Side-chain substitutions in an antibody Fv designed against Cmr5

The target is the CRISPR type III-B/RAMP module-associated protein Cmr5.

Target sequence, whose residues carry no prefix: MSTKETLITKLENGRAEFAYKCAEEAIKRLNEKRKKEYRSYTRKIPMMVLSNGLGQTLVFIKAKSNDGNVYELIYDQITRYFKESYAPSRVKMPSNENELIKWVISCDSTTYRYITQDLLAFLNWLRRFAEGMIEPEEGGQE

Starting Fv, with the heavy (H:) and light (L:) chains each numbered sequentially: VH: QVQLVQSGAEVKKPGASVKVSCKASGYTFTKYFINWVRQAPGQGLEWMGEINPDSGKTYYDEKFQGRVTMTRDTSISTAYMELSRLRSDDTAVYYCARDKSIINYGLAYWGQGTTVTVSS VL: DIQMTQSPSFLSASVGDRVTITCRASQSFVYQLAWYQQKPEKAPKRLIYKLSTLSSGVPSRFSGSGSGTEFTLTISSLQPEDFATYYCQQSDVFLPTFGQGTKLEIK

Co-folded model of the target and the binder:
Amino acid sequence: MSTKETLITKLENGRAEFAYKCAEEAIKRLNEKRKKEYRSYTRKIPMMVLSNGLGQTLVFIKAKSNDGNVYELIYDQITRYFKESYAPSRVKMPSNENELIKWVISCDSTTYRYITQDLLAFLNWLRRFAEGMIEPEEGGQE
Amino acid sequence: QVQLVQSGAEVKKPGASVKVSCKASGYTFTKYFINWVRQAPGQGLEWMGEINPDSGKTYYDEKFQGRVTMTRDTSISTAYMELSRLRSDDTAVYYCARDKSIINYGLAYWGQGTTVTVSS
Amino acid sequence: DIQMTQSPSFLSASVGDRVTITCRASQSFVYQLAWYQQKPEKAPKRLIYKLSTLSSGVPSRFSGSGSGTEFTLTISSLQPEDFATYYCQQSDVFLPTFGQGTKLEIK
Repeated sequence: MSTKETLITKLENGRAEFAYKCAEEAIKRLNEKRKKEYRSYTRKIPMMVLSNGLGQTLVFIKAKSNDGNVYELIYDQITRYFKESYAPSRVKMPSNENELIKWVISCDSTTYRYITQDLLAFLNWLRRFAEGMIEPEEGGQE
Repeated sequence: QVQLVQSGAEVKKPGASVKVSCKASGYTFTKYFINWVRQAPGQGLEWMGEINPDSGKTYYDEKFQGRVTMTRDTSISTAYMELSRLRSDDTAVYYCARDKSIINYGLAYWGQGTTVTVSS
Repeated sequence: DIQMTQSPSFLSASVGDRVTITCRASQSFVYQLAWYQQKPEKAPKRLIYKLSTLSSGVPSRFSGSGSGTEFTLTISSLQPEDFATYYCQQSDVFLPTFGQGTKLEIK
């Protein structure tokens, strides 16, 4: 009972800790325009996963990624999330795999569903930190 | 073609200051952080700090906090590193460097280095 | 801050040998890890970034791997031009830090 509850709490705390680090990275590295994009995209991406599925969402993010943009950063943060050895993630990307999409599409349906649930849990924390730490677009309340 | 060209060698006495310049070309100067790394003779690489040229915001290794100042002039695409209260153990080659991406994936582009010699 | 410790400090090997250099982090947050090659009186050259991605123009005999706190650079068939000092660098958390270096000597 208490051991199971402690493991669940440690998993969520690990997700929160990693998500906070990711938001700090975004604030440090992005200019003001791109920080606001990051805030917006971290809100939208979980909805895309729910609407369109994990694979299509990752392909979209990768296709939009280029050198130094917000999509590249988010794709890299998701990849790091699944590779962390002290793991907020229960489903680990293999150490010899370096391409997130390649790993995800090679998984069976059970693993794919676990990855989806795990990613959504992480993205929920990421969205919360981005919303709390980055100011919204000016004029967005007009 | 990304290029970082540094100012020439300096000889200084203990207690003086040195200011090394790093002129960037071949890219949008304000898009990428400029890092400063030094290497004492026969020693390893030592990261000193970095500057965001867009905002001017700086991040220093604690070892250099209080002695180092990093600045930039966006009108001439040039970054500067100034080290004050020089000691003989500040004798080193000082490099400016930049990542290929706004995300810091390591330092893809390096200046040629500036030798600073501090001797009494 | 994350300390990066390389081993070995010196390595002597023959042309054609497989060489492995290890970099160990004091904490397990490292994913943004790069490897550099530096020849005497030259600026360092980045060989690998993001653990295992080769920089442009780097020969395929160089590879990187690792996870958690332990990372490796491997040269699958050592060439005479690979005589150099090699550094790892993490840039994942807080401030970037370099390993102390591994000097590779060719027998």

All structures and binding effects here are computed rather than measured, and may be mistaken.

The first variant is H:I102D + L:S28V. H:I102, in CDR-H3, rests against R29 and G68 of the target, while L:S28, in CDR-L1, only grazes E84 and S85. If this pair is introduced, binding is predicted to weaken greatly, so the starting design remains the parent sequence. No reliable bound arrangement emerges. Placing a charge where a hydrocarbon was packed is a plausible cause, although the two effects cannot be separated.

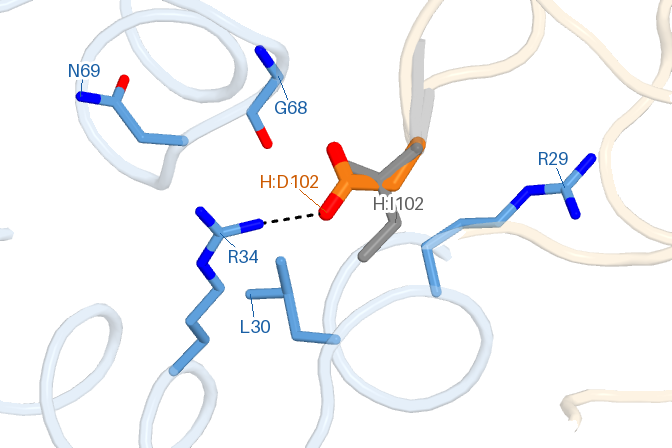
H:I102D near R29, L30 and G68, with the old side chain in gray, the new one in orange and target residues in blue. Dashes in these pictures mark polar contacts in a single prediction; a bond that most other predictions lack is treated as absent in the text.

In H:N104I + L:L51Y, the replaced CDR-H3 asparagine lies against R29, and the replaced CDR-L2 leucine brushes K83. The pair is best regarded as a predicted downgrade and is dropped. The position of the Fv becomes uncertain, leaving open whether the lost amide or the added ring is responsible.

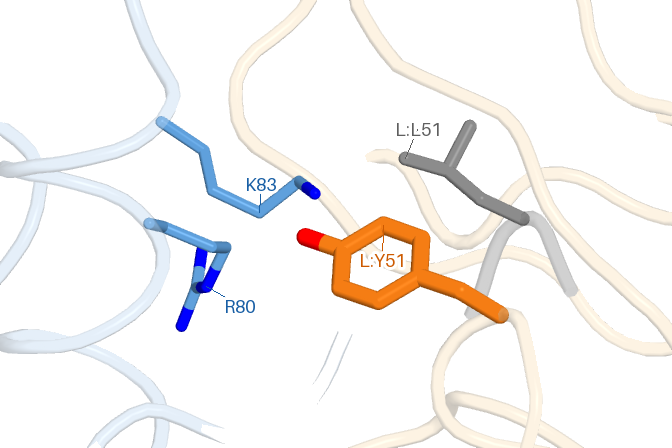
L:L51Y with R80 and K83 of the target.

H:Y59Q + L:F29H replaces a CDR-H2 tyrosine that leans on K28 and a CDR-L1 phenylalanine at the fringe of K21, E84 and Y86. Introducing both is expected to lower binding sharply, and the parent sequence stands. The complex cannot be modelled with confidence. An aromatic ring makes a good surface for a lysine side chain, so losing H:Y59 may matter, but it is not changed alone.

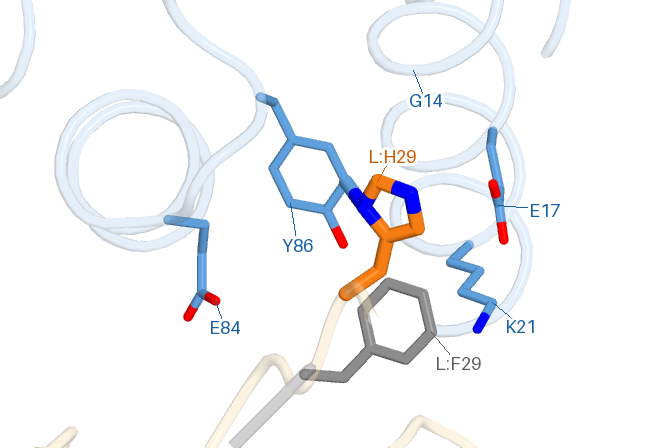
L:F29H with target residues including K21, E84 and Y86.

L:L95N alters a CDR-L3 leucine that has no persistent contact with Cmr5. For this variant, the computed strength of binding holds about level, and the substitution is not adopted. Asparagine finds no lasting partner either, which probably explains why the change in polarity matters little.

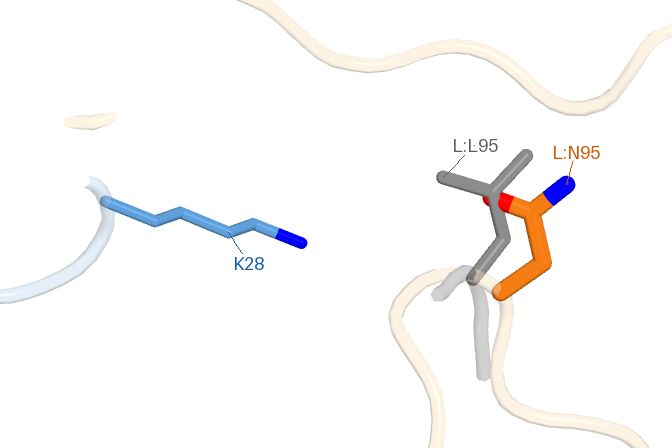
L:L95N with K28 of the target.

H:E50Y replaces the CDR-H2 glutamate that forms salt bridges with K28 and R29. If tyrosine is placed here, predicted binding becomes far weaker, so glutamate stays. The variant has no dependable bound structure. The likely reason is that these adjacent basic residues favor a negative partner, whereas tyrosine is neutral and needs more room.

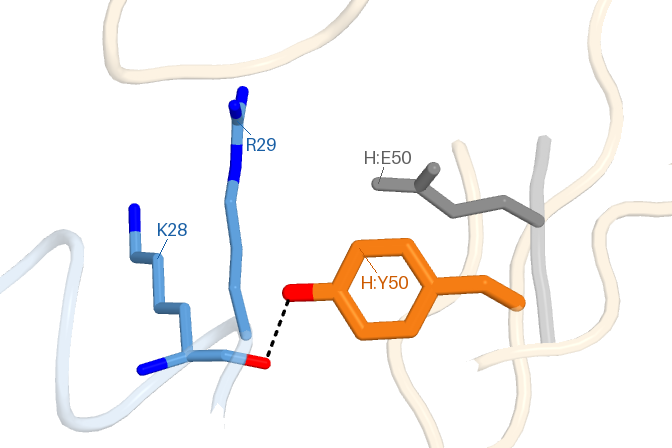
H:E50Y beside K28 and R29.

L:F29I returns to the phenylalanine that skims K21, E84 and Y86. It counts as roughly neutral in the prediction and is not carried forward. Isoleucine makes no sustained contact, although elsewhere H:D54 now meets N31, and L:V30 meets K83 and E84. The ring appears dispensable, and the additional contacts bring no evident net benefit.

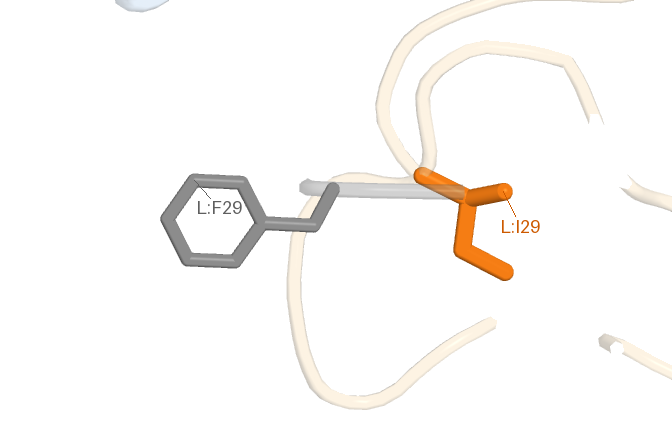
L:F29I, with the previous binder superimposed on the new pose and no target residue near enough to be drawn.

H:I102W enlarges the CDR-H3 residue that sits against R29 and G68. Introducing tryptophan is predicted to reduce binding severely, and isoleucine is kept. No trustworthy placement of the Fv results. Since this substitution is made alone, it shows that the position itself is sensitive. Together with the earlier aspartate variant, it suggests a confined site suited to a nonpolar side chain of moderate size.

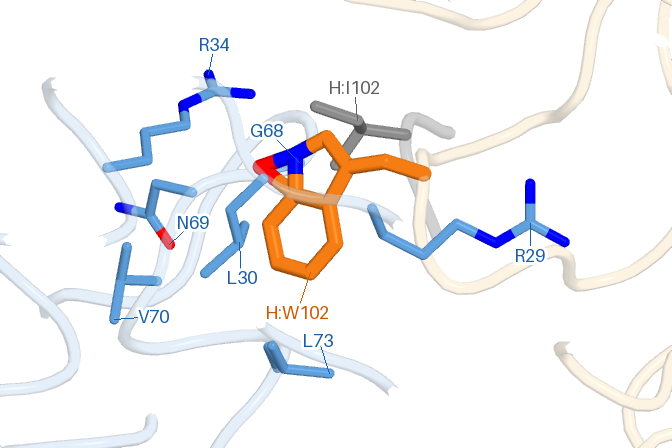
H:I102W among R29, L30, G68, N69 and L73.

L:V30P changes a CDR-L1 valine that has no stable target contact in the parent sequence. For this variant, the predicted strength of binding grows, and it becomes the new parent sequence. Proline settles against R80 and E84, and the Fv shifts on the target. H:N52 gains a hydrogen bond to the K28 backbone, L:Y31 gains one to D76, and H:K100 comes against D67, while H:N104 draws back from R29 and H:Y105 from D76. Because proline restricts the backbone, it may hold the loop in a shape that seats both chains more favorably.

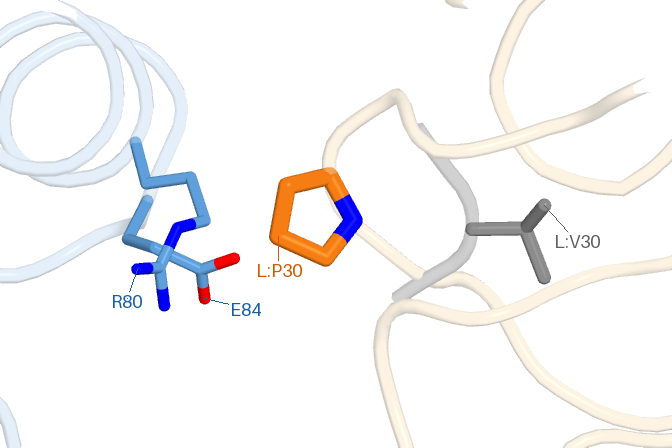
L:V30P beside R80 and E84, with the previous binder superimposed on the new pose.

L:P30Y then exchanges that proline, in contact with R80 and E84, for an aromatic residue. If this change is made, modelled binding weakens markedly, so proline is retained. Tyrosine keeps E84 and reaches F18, but gives up R80, and the hydrogen bond from H:N52 to K28 disappears. With valine and tyrosine both faring less well, proline's compact shape and backbone constraint seem more useful here than nonpolar surface as such.

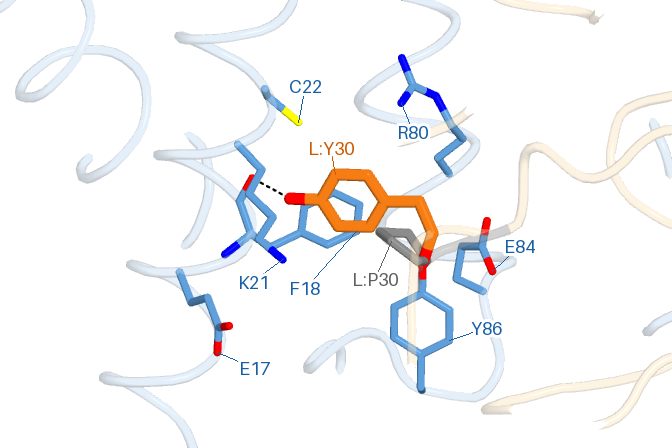
L:P30Y near F18, R80 and E84, with the previous binder overlaid on the new pose.

H:Y32H + H:Y105H alters two tyrosines. H:Y32, in CDR-H1, hydrogen-bonds to the D67 backbone and lies over G68, while H:Y105, in CDR-H3, now rests on E72. The pair amounts to a large predicted downgrade and is set aside. The histidines keep only marginal contact, H:H32 with D67 and H:H105 with E72. Their shorter side chains probably cannot span the same gaps, though the share of each in the loss is unknown.

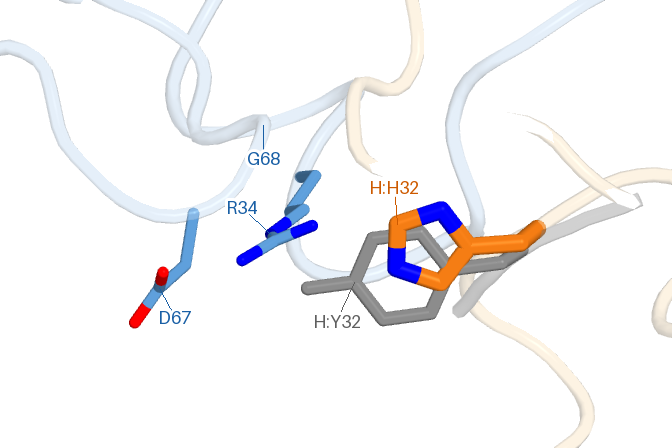
H:Y32H with R34, D67 and G68.

H:N52S shortens the CDR-H2 residue that hydrogen-bonds to the K28 backbone. Introducing serine is expected to leave binding essentially intact, and the parent sequence is unchanged. Serine makes no regular contact with the target. The hydrogen bond thus seems to contribute little, perhaps because water can replace it, and its loss is unlikely to explain the L:P30Y result alone.

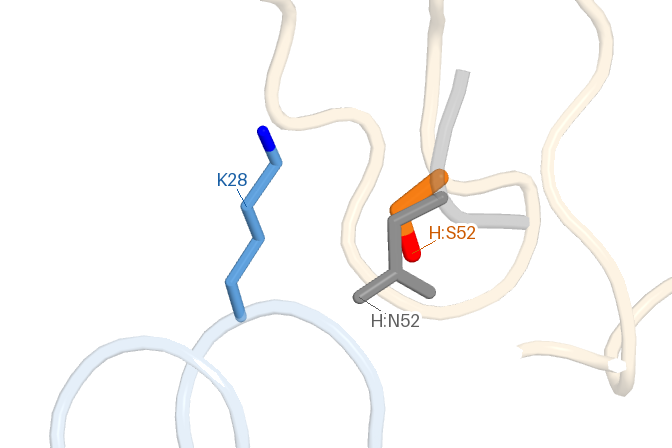
H:N52S with K28 of the target.

H:N104Y replaces an asparagine that, since the Fv shifted, only brushes R29. For this variant, predicted binding persists at about the same strength, and asparagine stays. Tyrosine is just as loosely engaged with R29, suggesting a peripheral position that accommodates a ring without profiting from it.

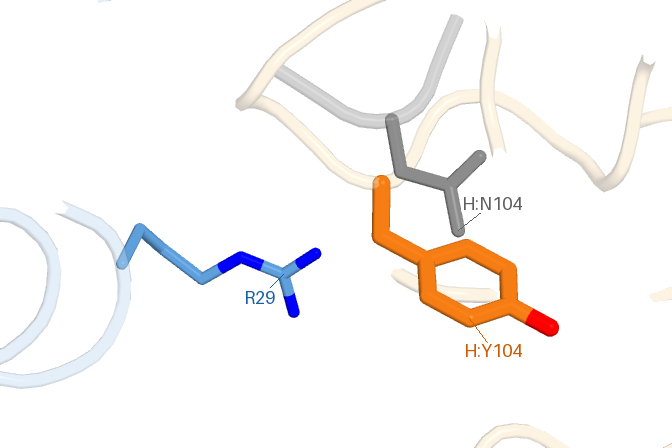
H:N104Y with R29 of the target.

H:F33P removes the CDR-H1 ring that lies against K28 and R29. If proline takes its place, binding is computed to weaken, and the variant is discarded. Proline retains the R29 contact but loses K28, against which H:E50 now packs. Reduced coverage of the basic side chains is a likely cause, and the backbone constraint may also suit this loop poorly.

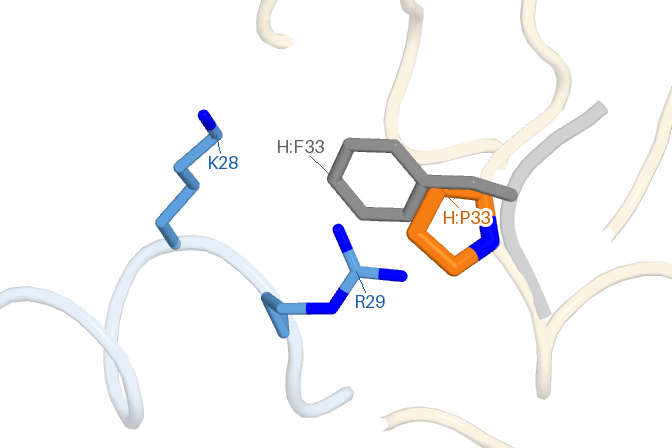
H:F33P beside K28 and R29.

H:S101Y replaces a CDR-H3 serine that hydrogen-bonds to E72 in the current parent sequence. It can be read as a predicted downgrade, so serine remains. Tyrosine makes only glancing contact with G68 and E72, and the neighboring H:K100 no longer packs against D67. Both residues offer a hydroxyl, but tyrosine carries it much farther from the backbone, probably too far to preserve the local geometry.

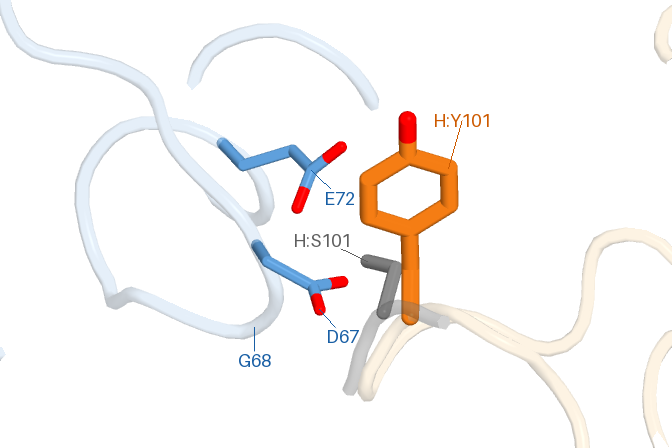
H:S101Y with D67, G68 and E72.

L:Q32R changes the CDR-L1 glutamine that hydrogen-bonds to D76. Introducing arginine is predicted to raise binding, and this variant becomes the parent sequence. L:R32 forms salt bridges with E25 and D76, and H:Y105 returns to D76, now with a hydrogen bond as well. The arginine also lies against R80, bringing like charges close. Attraction to the carboxylates apparently outweighs that repulsion.

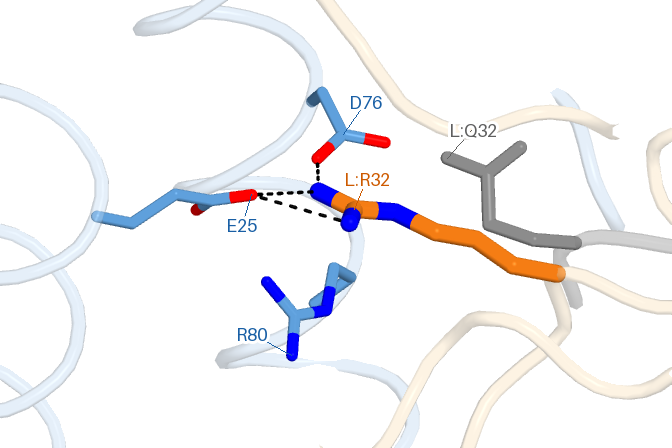
L:Q32R among E25, D76 and R80.

H:D99N + H:I103V makes two conservative changes in CDR-H3. The aspartate has no consistent target contact, while the isoleucine lies along the helix bearing E72, L73 and D76. For this variant, the computed strength of binding increases, and both substitutions are kept. H:N99 hydrogen-bonds to R29, H:V103 keeps the same partners as isoleucine, and H:K100 gains a salt bridge with D67. Removing a negative charge may free the adjacent lysine to engage the target, or valine may fit the helix more comfortably. Neither substitution is tested alone, so the gain belongs to the pair.

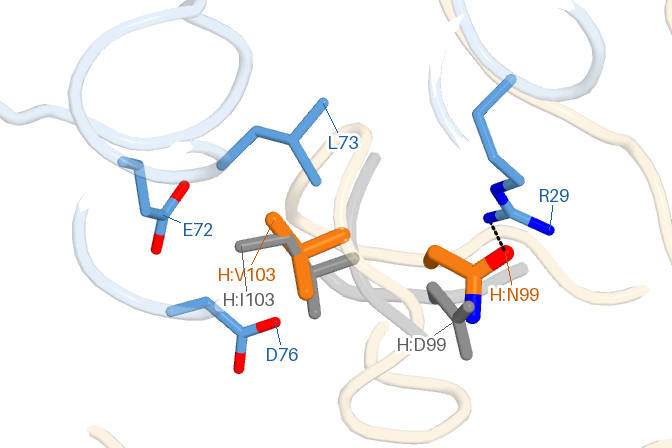
H:D99N + H:I103V with R29, E72, L73 and D76.

The best design overall carries H:D99N + H:I103V + L:V30P + L:Q32R. It is predicted to bind far better than the starting Fv, and its interface is modelled with confidence.

Final sequence: VH: QVQLVQSGAEVKKPGASVKVSCKASGYTFTKYFINWVRQAPGQGLEWMGEINPDSGKTYYDEKFQGRVTMTRDTSISTAYMELSRLRSDDTAVYYCARNKSIVNYGLAYWGQGTTVTVSS VL: DIQMTQSPSFLSASVGDRVTITCRASQSFPYRLAWYQQKPEKAPKRLIYKLSTLSSGVPSRFSGSGSGTEFTLTISSLQPEDFATYYCQQSDVFLPTFGQGTKLEIK

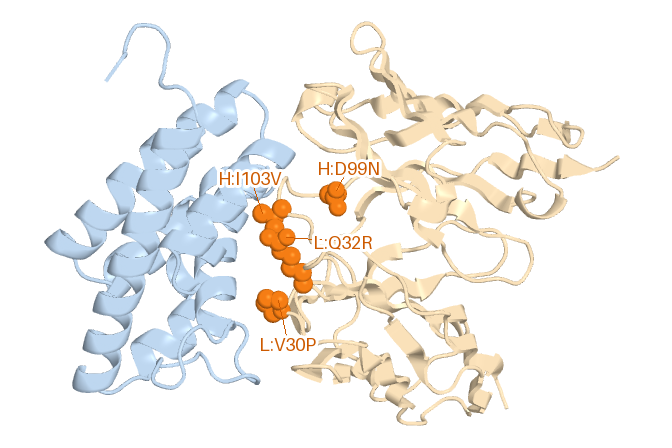
The whole final complex, with Cmr5 in pale blue, the Fv in pale orange and side chains that differ from the start as orange spheres.

The predictions favor a binder that meets the basic pair K28 and R29 with both charge and aromatic surface: a carboxylate at H:E50, a ring at H:F33 and, less certainly, another at H:Y59. In CDR-H3 they favor a compact fit, with a small hydrogen-bond donor at H:S101 for E72, a medium aliphatic side chain at H:I102 against L30, G68 and N69, and H:N99 together with H:V103, accompanied by a lysine at H:K100 for D67. Tyrosines at H:Y32 and H:Y105 are jointly preferred to histidines. In CDR-L1, L:P30 supplies a rigid contact with R80 and E84, L:Y31 lies along the helix from D76 to K83, and L:R32 offers a long cationic side chain to E25 and D76.

The predictions disfavor trading the H:E50 charge for a neutral ring, removing the H:F33 ring for proline, and placing large aromatics at H:S101, H:I102 or L:P30. The single substitutions tried at H:N52, H:N104, L:F29 and L:L95 make little difference, so these positions appear to allow more latitude.